# A nanobody against 5-hydroxyisourate hydrolase, substitution by substitution

A tyrosine sat in the tail of our target, offering a binder both an aromatic ring and a hydroxyl group. Elsewhere in the site lay histidines, arginines and leucines. The target was 5-hydroxyisourate hydrolase from Alphaproteobacteria, and the binder was a nanobody. Every structure and change in binding here was predicted rather than measured.

The target sequence: MGRLTTHVLDTALGKPAAGLSLSLWREQDGAFECIRTAATNSDGRVDAPLLEGDAFRAGVYELRFEAGAYLVASGADLPDPLFLDIIPLRFGIADESGHYHVPLLLSPFGYSTYRGS

The starting nanobody: EVKLVESGGGLVQPGGSLRLSCAASGGTGQLYAQGWYRQTPGKQRDLVADILSFGFIDYGDSVKGRFTISRDNTKNTVYLQMNSLKPEDTAVYYCARLLEFDDDGEFTPEFYWGQGTQVTVSS

The two are predicted to dock like this:
Amino acid sequence: MGRLTTHVLDTALGKPAAGLSLSLWREQDGAFECIRTAATNSDGRVDAPLLEGDAFRAGVYELRFEAGAYLVASGADLPDPLFLDIIPLRFGIADESGHYHVPLLLSPFGYSTYRGS
Amino acid sequence: EVKLVESGGGLVQPGGSLRLSCAASGGTGQLYAQGWYRQTPGKQRDLVADILSFGFIDYGDSVKGRFTISRDNTKNTVYLQMNSLKPEDTAVYYCARLLEFDDDGEFTPEFYWGQGTQVTVSS
């Protein structure tokens, strides 16, 4: 069965980004609706897949990571205003039987993402 | 399993230079980042330099302009050239890789660490 998962890693400190809040949005009729909220656990993962079962459908999605709140809480010496705050990652799901893993490699002044293999 | 072995640490005077090496073996997972972190007693580990996917290089603010990271893919080795060393660069330096292995459907990157090599900058 297809599913959507994520993993947030703090590349400035070299550890999982725990307690990072995120939301998942789906495009519907030209607008985005929030369909899920979650926070990362101590391993930097969400305890259950963000999408699975009947909710896992083809479409356009956007993950919104509350990276700024995490970075402030981590105690980094950060500018005001923050360089990174909310990080949006828009992507498509075409294969309804596929596993989509979308990790975020996060630091105060940069990030990377990929579809995990 | 992945094994990372650092070398090249030591004692050096302020203003001096050192070159660290990290030889990797084991595992053929997808590499997302590789580089160097450092830690002083009682403090969190901090990024010194890494090479991210697609070849992007990132440096910690305190070492930018003084340190250079490089790699030799034929030797599976990453290097850190440290110039103009200061007493505040004194730390244990750890080699790290962010790797994903295709083991039974779990495809998330994980950090892998070397044992660390001590760098001491003092007169």
């Amino acid at each position: 069965m297809g599913r959507l998962t994520t993993h947030v890693l703090d590349t400035a400190l070299g550890k999982p980004a725990a307690g990072l809040s995120l939301s998942l949005w789906r495009e519907q009729d030209g607008a985005f609706e929030c369909i899920r909220t979650a926070a990362t656990n101590s391993d930097g993962r969400v305890d259950a897949p963000l999408l699975e079962g009947d909710a896992f459908r083809a479409g356009v999605y956007e993950l919104r990571f509350e990276a700024g709140a995490y970075l402030v809480a981590s105690g980094a010496d950060l500018p005001d205003p923050l360089f990174l705050d909310i990080i949006p990652l828009r992507f498509g799901i075409a294969d309804e039987s596929g596993h989509y893993h979308v990790p975020l490699l996060l630091s105060p002044f940069g990030y990377s993402t990929y579809r995990g293999s | 399993e992945v094994k990372l072995v650092e070398s090249g640490g030591g004692l050096v005077q302020p203003g001096g230079s050192l070159r660290l090496s990290c030889a990797a073996s084991g595992g053929t997972g997808q590499l997302y980042a590789q580089g160097w972190y450092r830690q002083t007693p009682g403090k969190q580990r901090d990024l010194v330099a890494d090479i991210l996917s697609f070849g992007f290089i990132d440096y910690g603010d305190s070492v930018k302009g003084r340190f250079t990271i490089s790699r030799d893919n034929t030797k599976n080795t990453v290097y850190l050239q440290m110039n103009s060393l200061k007493p505040e660069d004194t730390a244990v330096y750890y080699c790290a890789r962010l790797l994903e292995f295709d083991d039974d459907g779990e495809f998330t990157p994980e950090f892998y660490w070397g044992q660390g090599t001590q760098v001491t900058v003092s007169s």

Residues were numbered sequentially along each chain, without an antibody scheme. Each variant was built on, and compared with, the best design so far, which we will call the parent.

## Phe107 to Ile and Phe111 to Arg

So, Phe107 to Ile with Phe111 to Arg, versus the parent: the variant was predicted to bind far more weakly. Both positions lay in CDR3, the binder's third recognition loop. Phe107 had rested against the target's Ser117, and Phe111 against its Leu9, Thr11, Gly14 and Lys15. The variant could not be placed reliably, but a positive charge plausibly suited that leucine and lysine poorly.

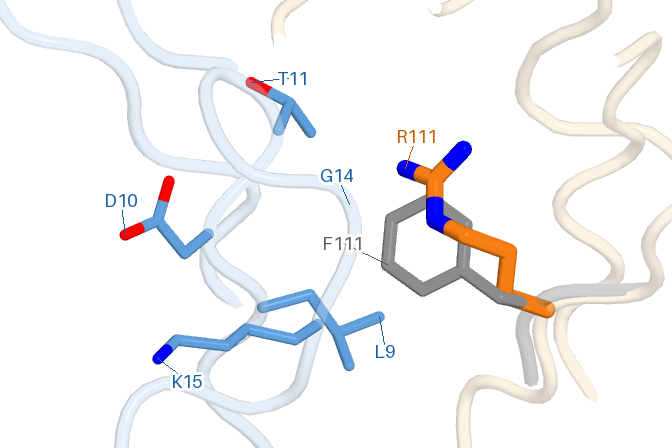
Phe111 to Arg, overlaid on the parent's pose, with the old side chain gray, the new one orange, and target residues including Leu9 and Lys15 blue. In every panel, a dashed line is a polar contact in that particular model; some don't hold up in repeat predictions, and the text doesn't count them.

## Leu98 to Trp and Pro109 to Leu

Per the model, binding after Leu98 to Trp and Pro109 to Leu moved downward. In the parent's CDR3, Leu98 touched target Leu9 and Leu105, while Pro109 met target Leu9 and hydrogen-bonded through its backbone to target His7. With no dependable pose for the variant, crowding by the larger side chains was only a guess.

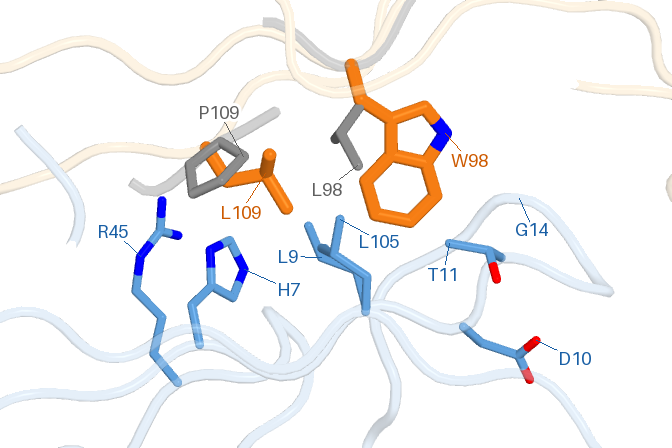
Leu98 to Trp and Pro109 to Leu, overlaid on the parent's pose near target His7, Leu9 and Leu105.

## Phe107 to Pro and Phe111 to Arg

Once Phe107 to Pro and Phe111 to Arg were introduced, the predicted interaction weakened sharply. No trustworthy pose emerged. Both variants carrying Arg111 had now fared badly, casting suspicion on it, although both had also lost the ring beside target Ser117.

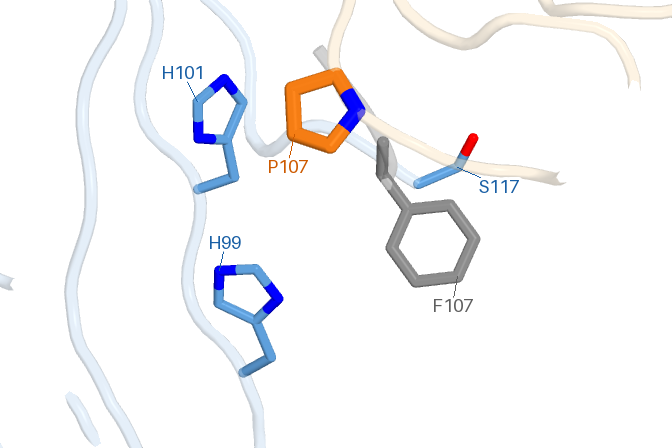
Phe107 to Pro, overlaid on the parent's pose near target His99, His101 and Ser117.

## Leu98 to Phe and Pro109 to Asn

Leu98 to Phe with Pro109 to Asn, against the parent: a large predicted advantage to the parent. The new contacts were uncertain. Extra bulk and a polar amide might each have disturbed the greasy contact with target Leu9.

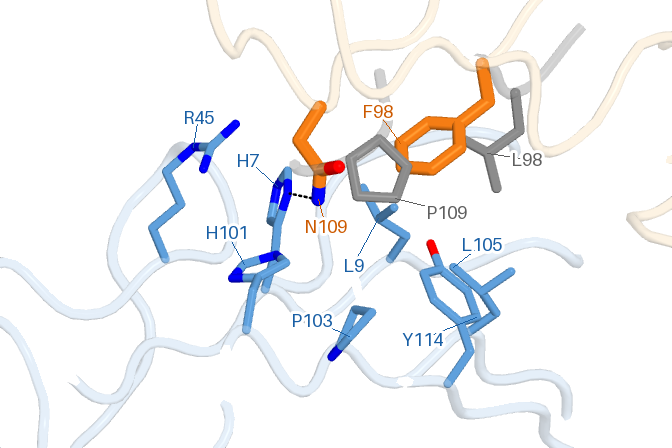
Leu98 to Phe and Pro109 to Asn, with target His7, Leu9 and Leu105.

## Tyr32 to Trp and Pro109 to Tyr

The binder bearing Tyr32 to Trp and Pro109 to Tyr was expected to stick about as well as the parent. In CDR1, Trp32 leaned on target Tyr114 as the tyrosine had. Binder Tyr109 kept the backbone bond to target His7 and lay against that residue, Leu9, His101 and Pro103. Position 109 apparently had room for a ring, but the pair earned nothing and was not kept.

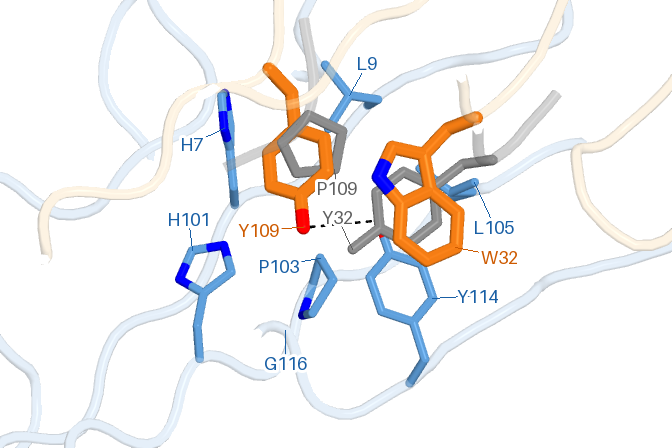
Tyr32 to Trp and Pro109 to Tyr, with target His7, Pro103 and Tyr114.

## Ser53 to Val

So, Ser53 to Val versus the parent: predicted binding was about the same. Neither side chain at this CDR2 position held a lasting contact with the target, and the parent stayed.

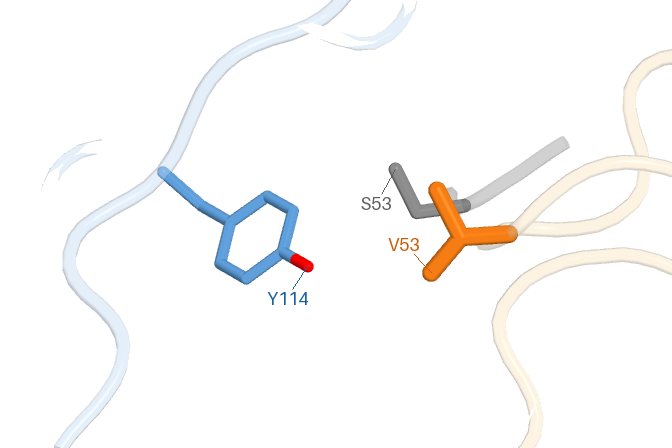
Ser53 to Val, with target Tyr114.

## Phe54 to Arg and Phe111 to Asn

Modelled binding after Phe54 to Arg and Phe111 to Asn moved steeply downward. The variant found no reliable placement. Phe54, in CDR2, had made no stable contact, so losing the binder's ring over target Leu9 and Gly14 seemed the likelier cause, though it was not isolated.

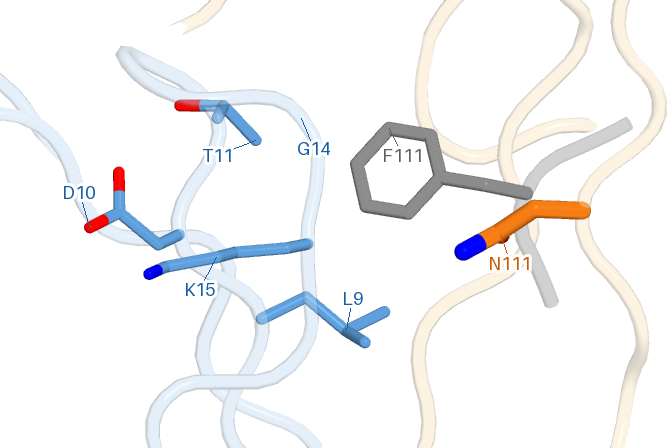
Phe111 to Asn, overlaid on the parent's pose near target Leu9, Thr11 and Gly14.

## Thr108 to Val

Once Thr108 to Val was introduced in CDR3, the computed interaction persisted essentially unaltered. The threonine had hydrogen-bonded to target His7 and touched target Arg45, whereas valine, similar in shape but lacking the hydroxyl, only grazed them. That bond seemed dispensable here, but nothing was gained, so threonine stayed.

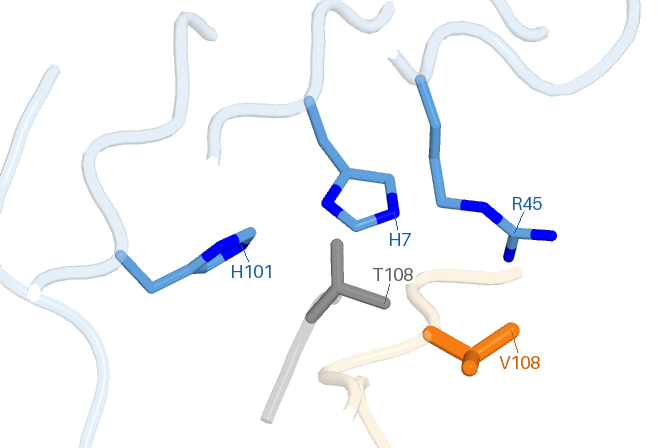
Thr108 to Val, with target His7, Arg45 and His101.

## Phe101 to Val

Phe101 to Val against the parent: a large predicted advantage to the variant. Notice that neither residue at this CDR3 position steadily touched the target. The gains came further along, where binder Asp103 formed a salt bridge with target Arg45, and binder Glu106 settled against target Thr5 with a hydrogen bond. Perhaps the smaller, branched side chain let the loop sit differently. This variant became the parent.

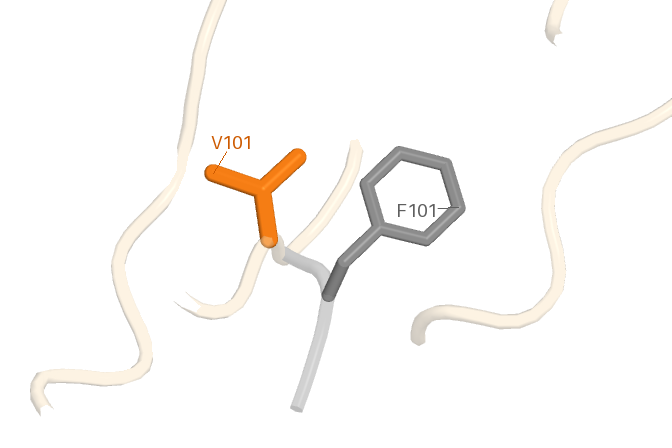
Phe101 to Val, with no target residue close enough to draw.

## Tyr32 to Leu and Phe107 to Pro

The binder bearing Tyr32 to Leu and Phe107 to Pro was predicted to stick worse than its new parent. Leu32 still met target Tyr114, and Pro107 touched target His99 and His101 as well as Ser117. Binder Glu100 gained a hydrogen bond to target Tyr114, and binder Glu106 a salt bridge to target Arg3. However, Glu106 lost its hold on target His101 and its packing against Thr5, which may have outweighed those gains.

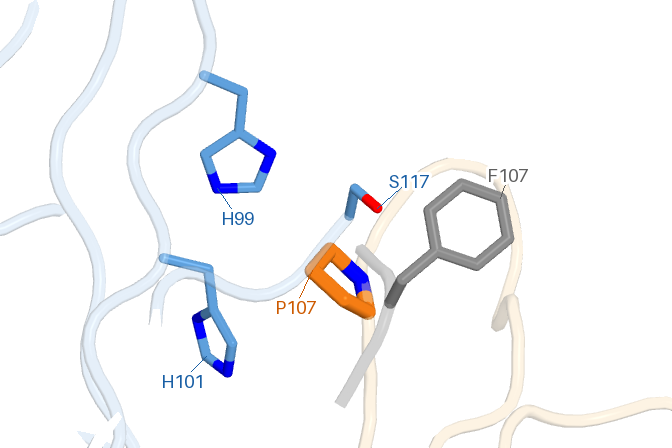
Phe107 to Pro, with target His99, His101 and Ser117.

## Glu110 to Arg

So, Glu110 to Arg versus the parent: in the model, they bound about equally. This CDR3 charge reversal exchanged a salt bridge with target Arg45 for a glancing touch on target Leu9, which binder Leu98 no longer reached. The bridge may have mattered little because binder Asp103 also paired with that arginine. Glu110 was retained.

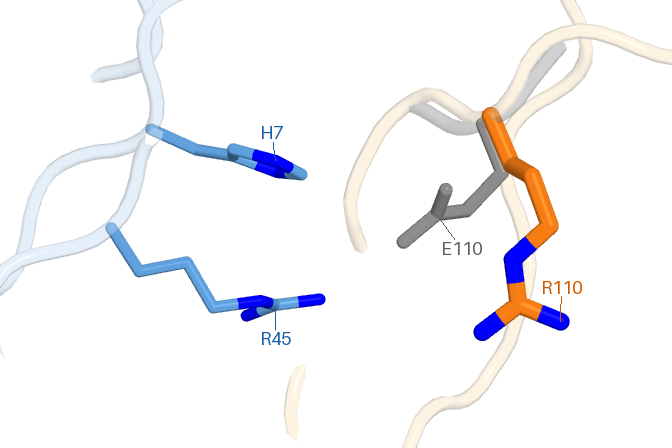
Glu110 to Arg, with target His7 and Arg45.

## Thr108 to Asp and Phe111 to Trp

Predicted binding after Thr108 to Asp and Phe111 to Trp moved far downward. Asp108 kept a hydrogen bond to target His7, lost the one to His101 and bridged to Arg45. Trp111 still covered target Gly14 and Lys15 but left Leu9 and Thr11. Meanwhile, binder Asp103 and Glu106 let go of target Arg45 and Thr5, respectively. An oversized ring, competition between the aspartates, or both could have been responsible.

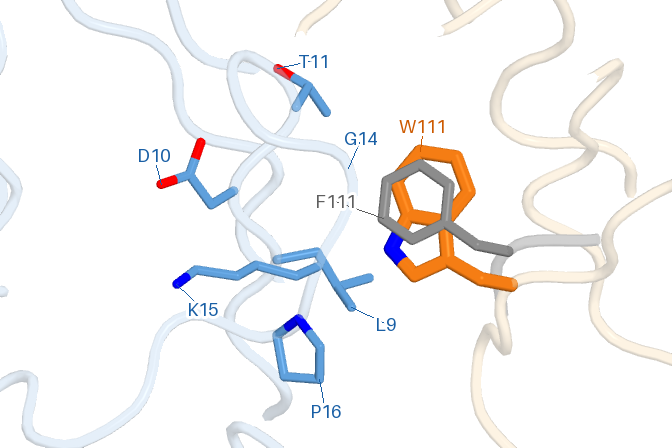
Phe111 to Trp, with target Leu9, Thr11, Gly14 and Lys15.

## Tyr32 to Met and Glu106 to Asp

Once Tyr32 to Met and Glu106 to Asp were introduced, the predicted interaction strengthened. Met32 preserved the contact with target Tyr114. The shorter acid at 106 gave up touching target His99 and hydrogen-bonding to His101, but held Thr5 and formed a salt bridge with Arg3. The backbone of binder Asp104 also bonded to that arginine, and binder Glu100 to target Tyr114, although binder Pro109 slipped off the tyrosine. Anchoring target Arg3 plausibly helped, but neither substitution was tested alone. Both were carried forward.

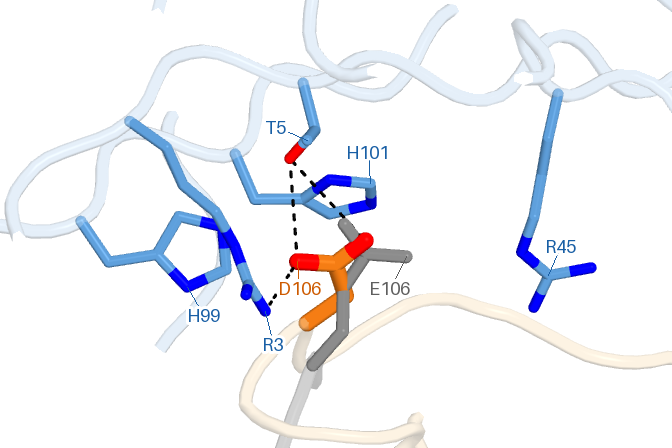
Glu106 to Asp, with target Arg3, Thr5 and His101.

## Asp106 to Gln and Glu110 to Gln

Asp106 to Gln with Glu110 to Gln, against the parent: a wide computed advantage to the parent. Gln106 hydrogen-bonded to target Thr5 and His99, while Gln110 merely brushed target Leu9. The former acids' salt bridges to target Arg3 and Arg45 vanished, as did binder Asp104's backbone bond to Arg3. Since position 110 had tolerated a charge reversal in an earlier parent, position 106 was the stronger suspect.

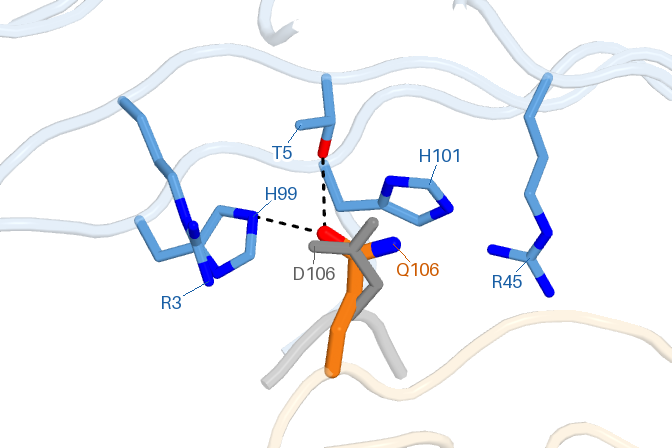
Asp106 to Gln, with target Arg3, Thr5 and His99.

## Met32 to His and Glu100 to Arg

The binder bearing Met32 to His and Glu100 to Arg was expected to stick better than the parent. Position 32 shifted from target Tyr114 to Leu105. In CDR3, Arg100 lay against target Tyr114, replacing the glutamate's hydrogen bonds to that residue and Ser117. Binder Phe107 traded its contact with target Ser117 for backbone bonds to Tyr114 and Gly116, and framework Gln44 gained contact with target Leu13, while binder Leu98 and Asp106 lost some packing. Arginine's flat, charged tip often favors aromatic rings, which may have contributed, but the credit belonged to the pair. This variant became the parent.

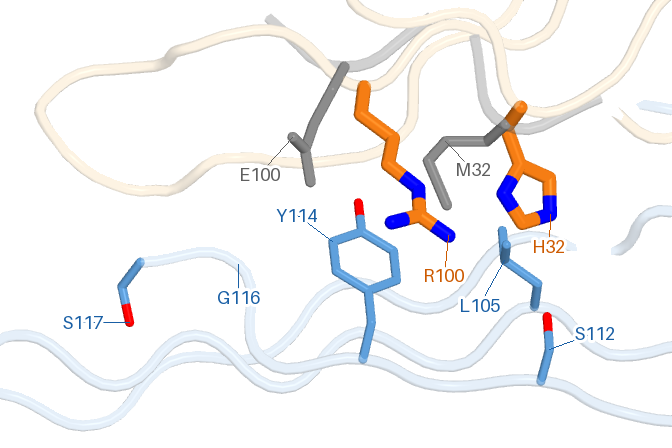
Met32 to His and Glu100 to Arg, with target Leu105, Tyr114 and Gly116.

## Arg100 to Gly

So, Arg100 to Gly versus the parent: the variant was modelled to bind far more weakly. Glycine offered target Tyr114 only a backbone hydrogen bond. Binder His32 and Phe107 picked up contacts with the target's tail, but binder Asp103, Asp104 and Asp106 lost their links to target Arg45 and Arg3. Glycine's flexibility may have loosened that whole stretch of CDR3.

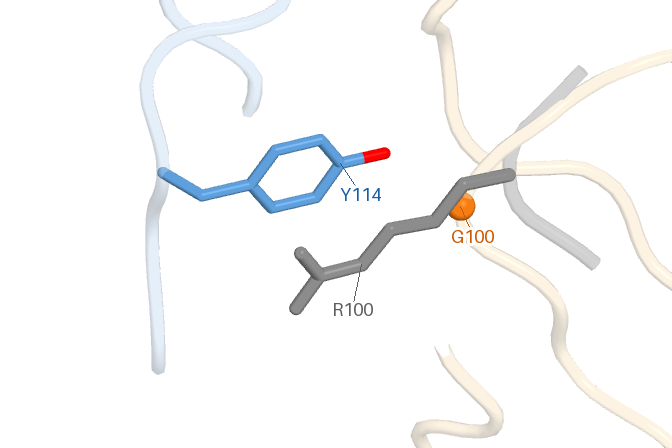
Arg100 to Gly, with target Tyr114.

## Arg100 to Pro

Per the model, binding after Arg100 to Pro moved downward. Proline scarcely reached target Tyr114, although binder His32 now touched and hydrogen-bonded to it. With both a rigid and a flexible replacement falling short, the long arginine side chain itself seemed useful.

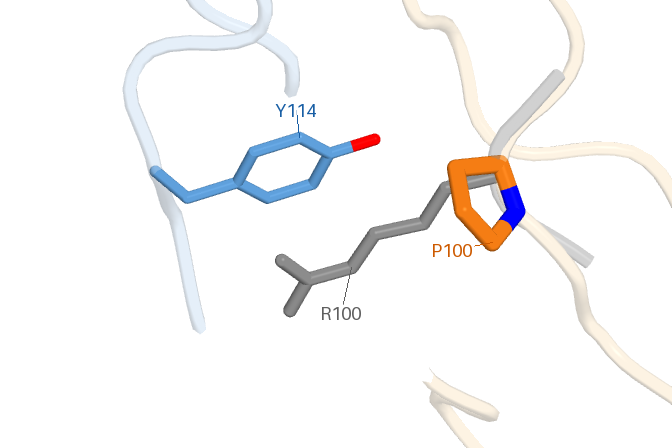
Arg100 to Pro, with target Tyr114.

## The resulting design and what the target wanted

The best design carried Tyr32 to His, Glu100 to Arg, Phe101 to Val and Glu106 to Asp. It was predicted to bind far better than the start, with a confidently modelled interface.

Its sequence: EVKLVESGGGLVQPGGSLRLSCAASGGTGQLHAQGWYRQTPGKQRDLVADILSFGFIDYGDSVKGRFTISRDNTKNTVYLQMNSLKPEDTAVYYCARLLRVDDDGDFTPEFYWGQGTQVTVSS

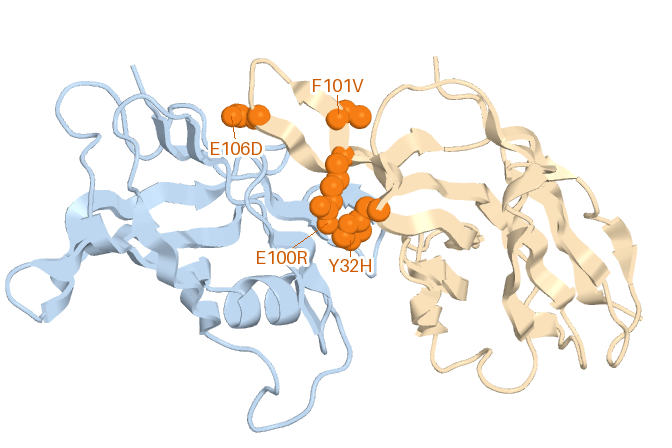
The whole final complex, with the target pale blue, the binder pale orange and side chains differing from the start as orange spheres.

What, then, did the predictions favor? They favored an interface carried by CDR3, with framework Tyr37, Gln44, Leu47 and Trp113 holding the target's stretch from Thr11 to Lys15. Phenylalanine was preferred at binder position 111, over target Leu9 and Gly14. Every variant with a charged, polar or larger residue there fared far worse, though each carried another substitution too.

Facing target Arg45 and Arg3, the predictions favored aspartates at binder positions 103 and 106, apparently helped indirectly by valine at 101. They also favored binder Arg100 against target Tyr114, together with binder His32 against target Leu105. Binder positions 53, 108 and 110 tolerated the single substitutions tried. The changes to avoid in the binder were glycine or proline at 100 and, on the evidence of paired substitutions, aromatic bulk at 98, loss of the charge at 106 and replacement of Phe111.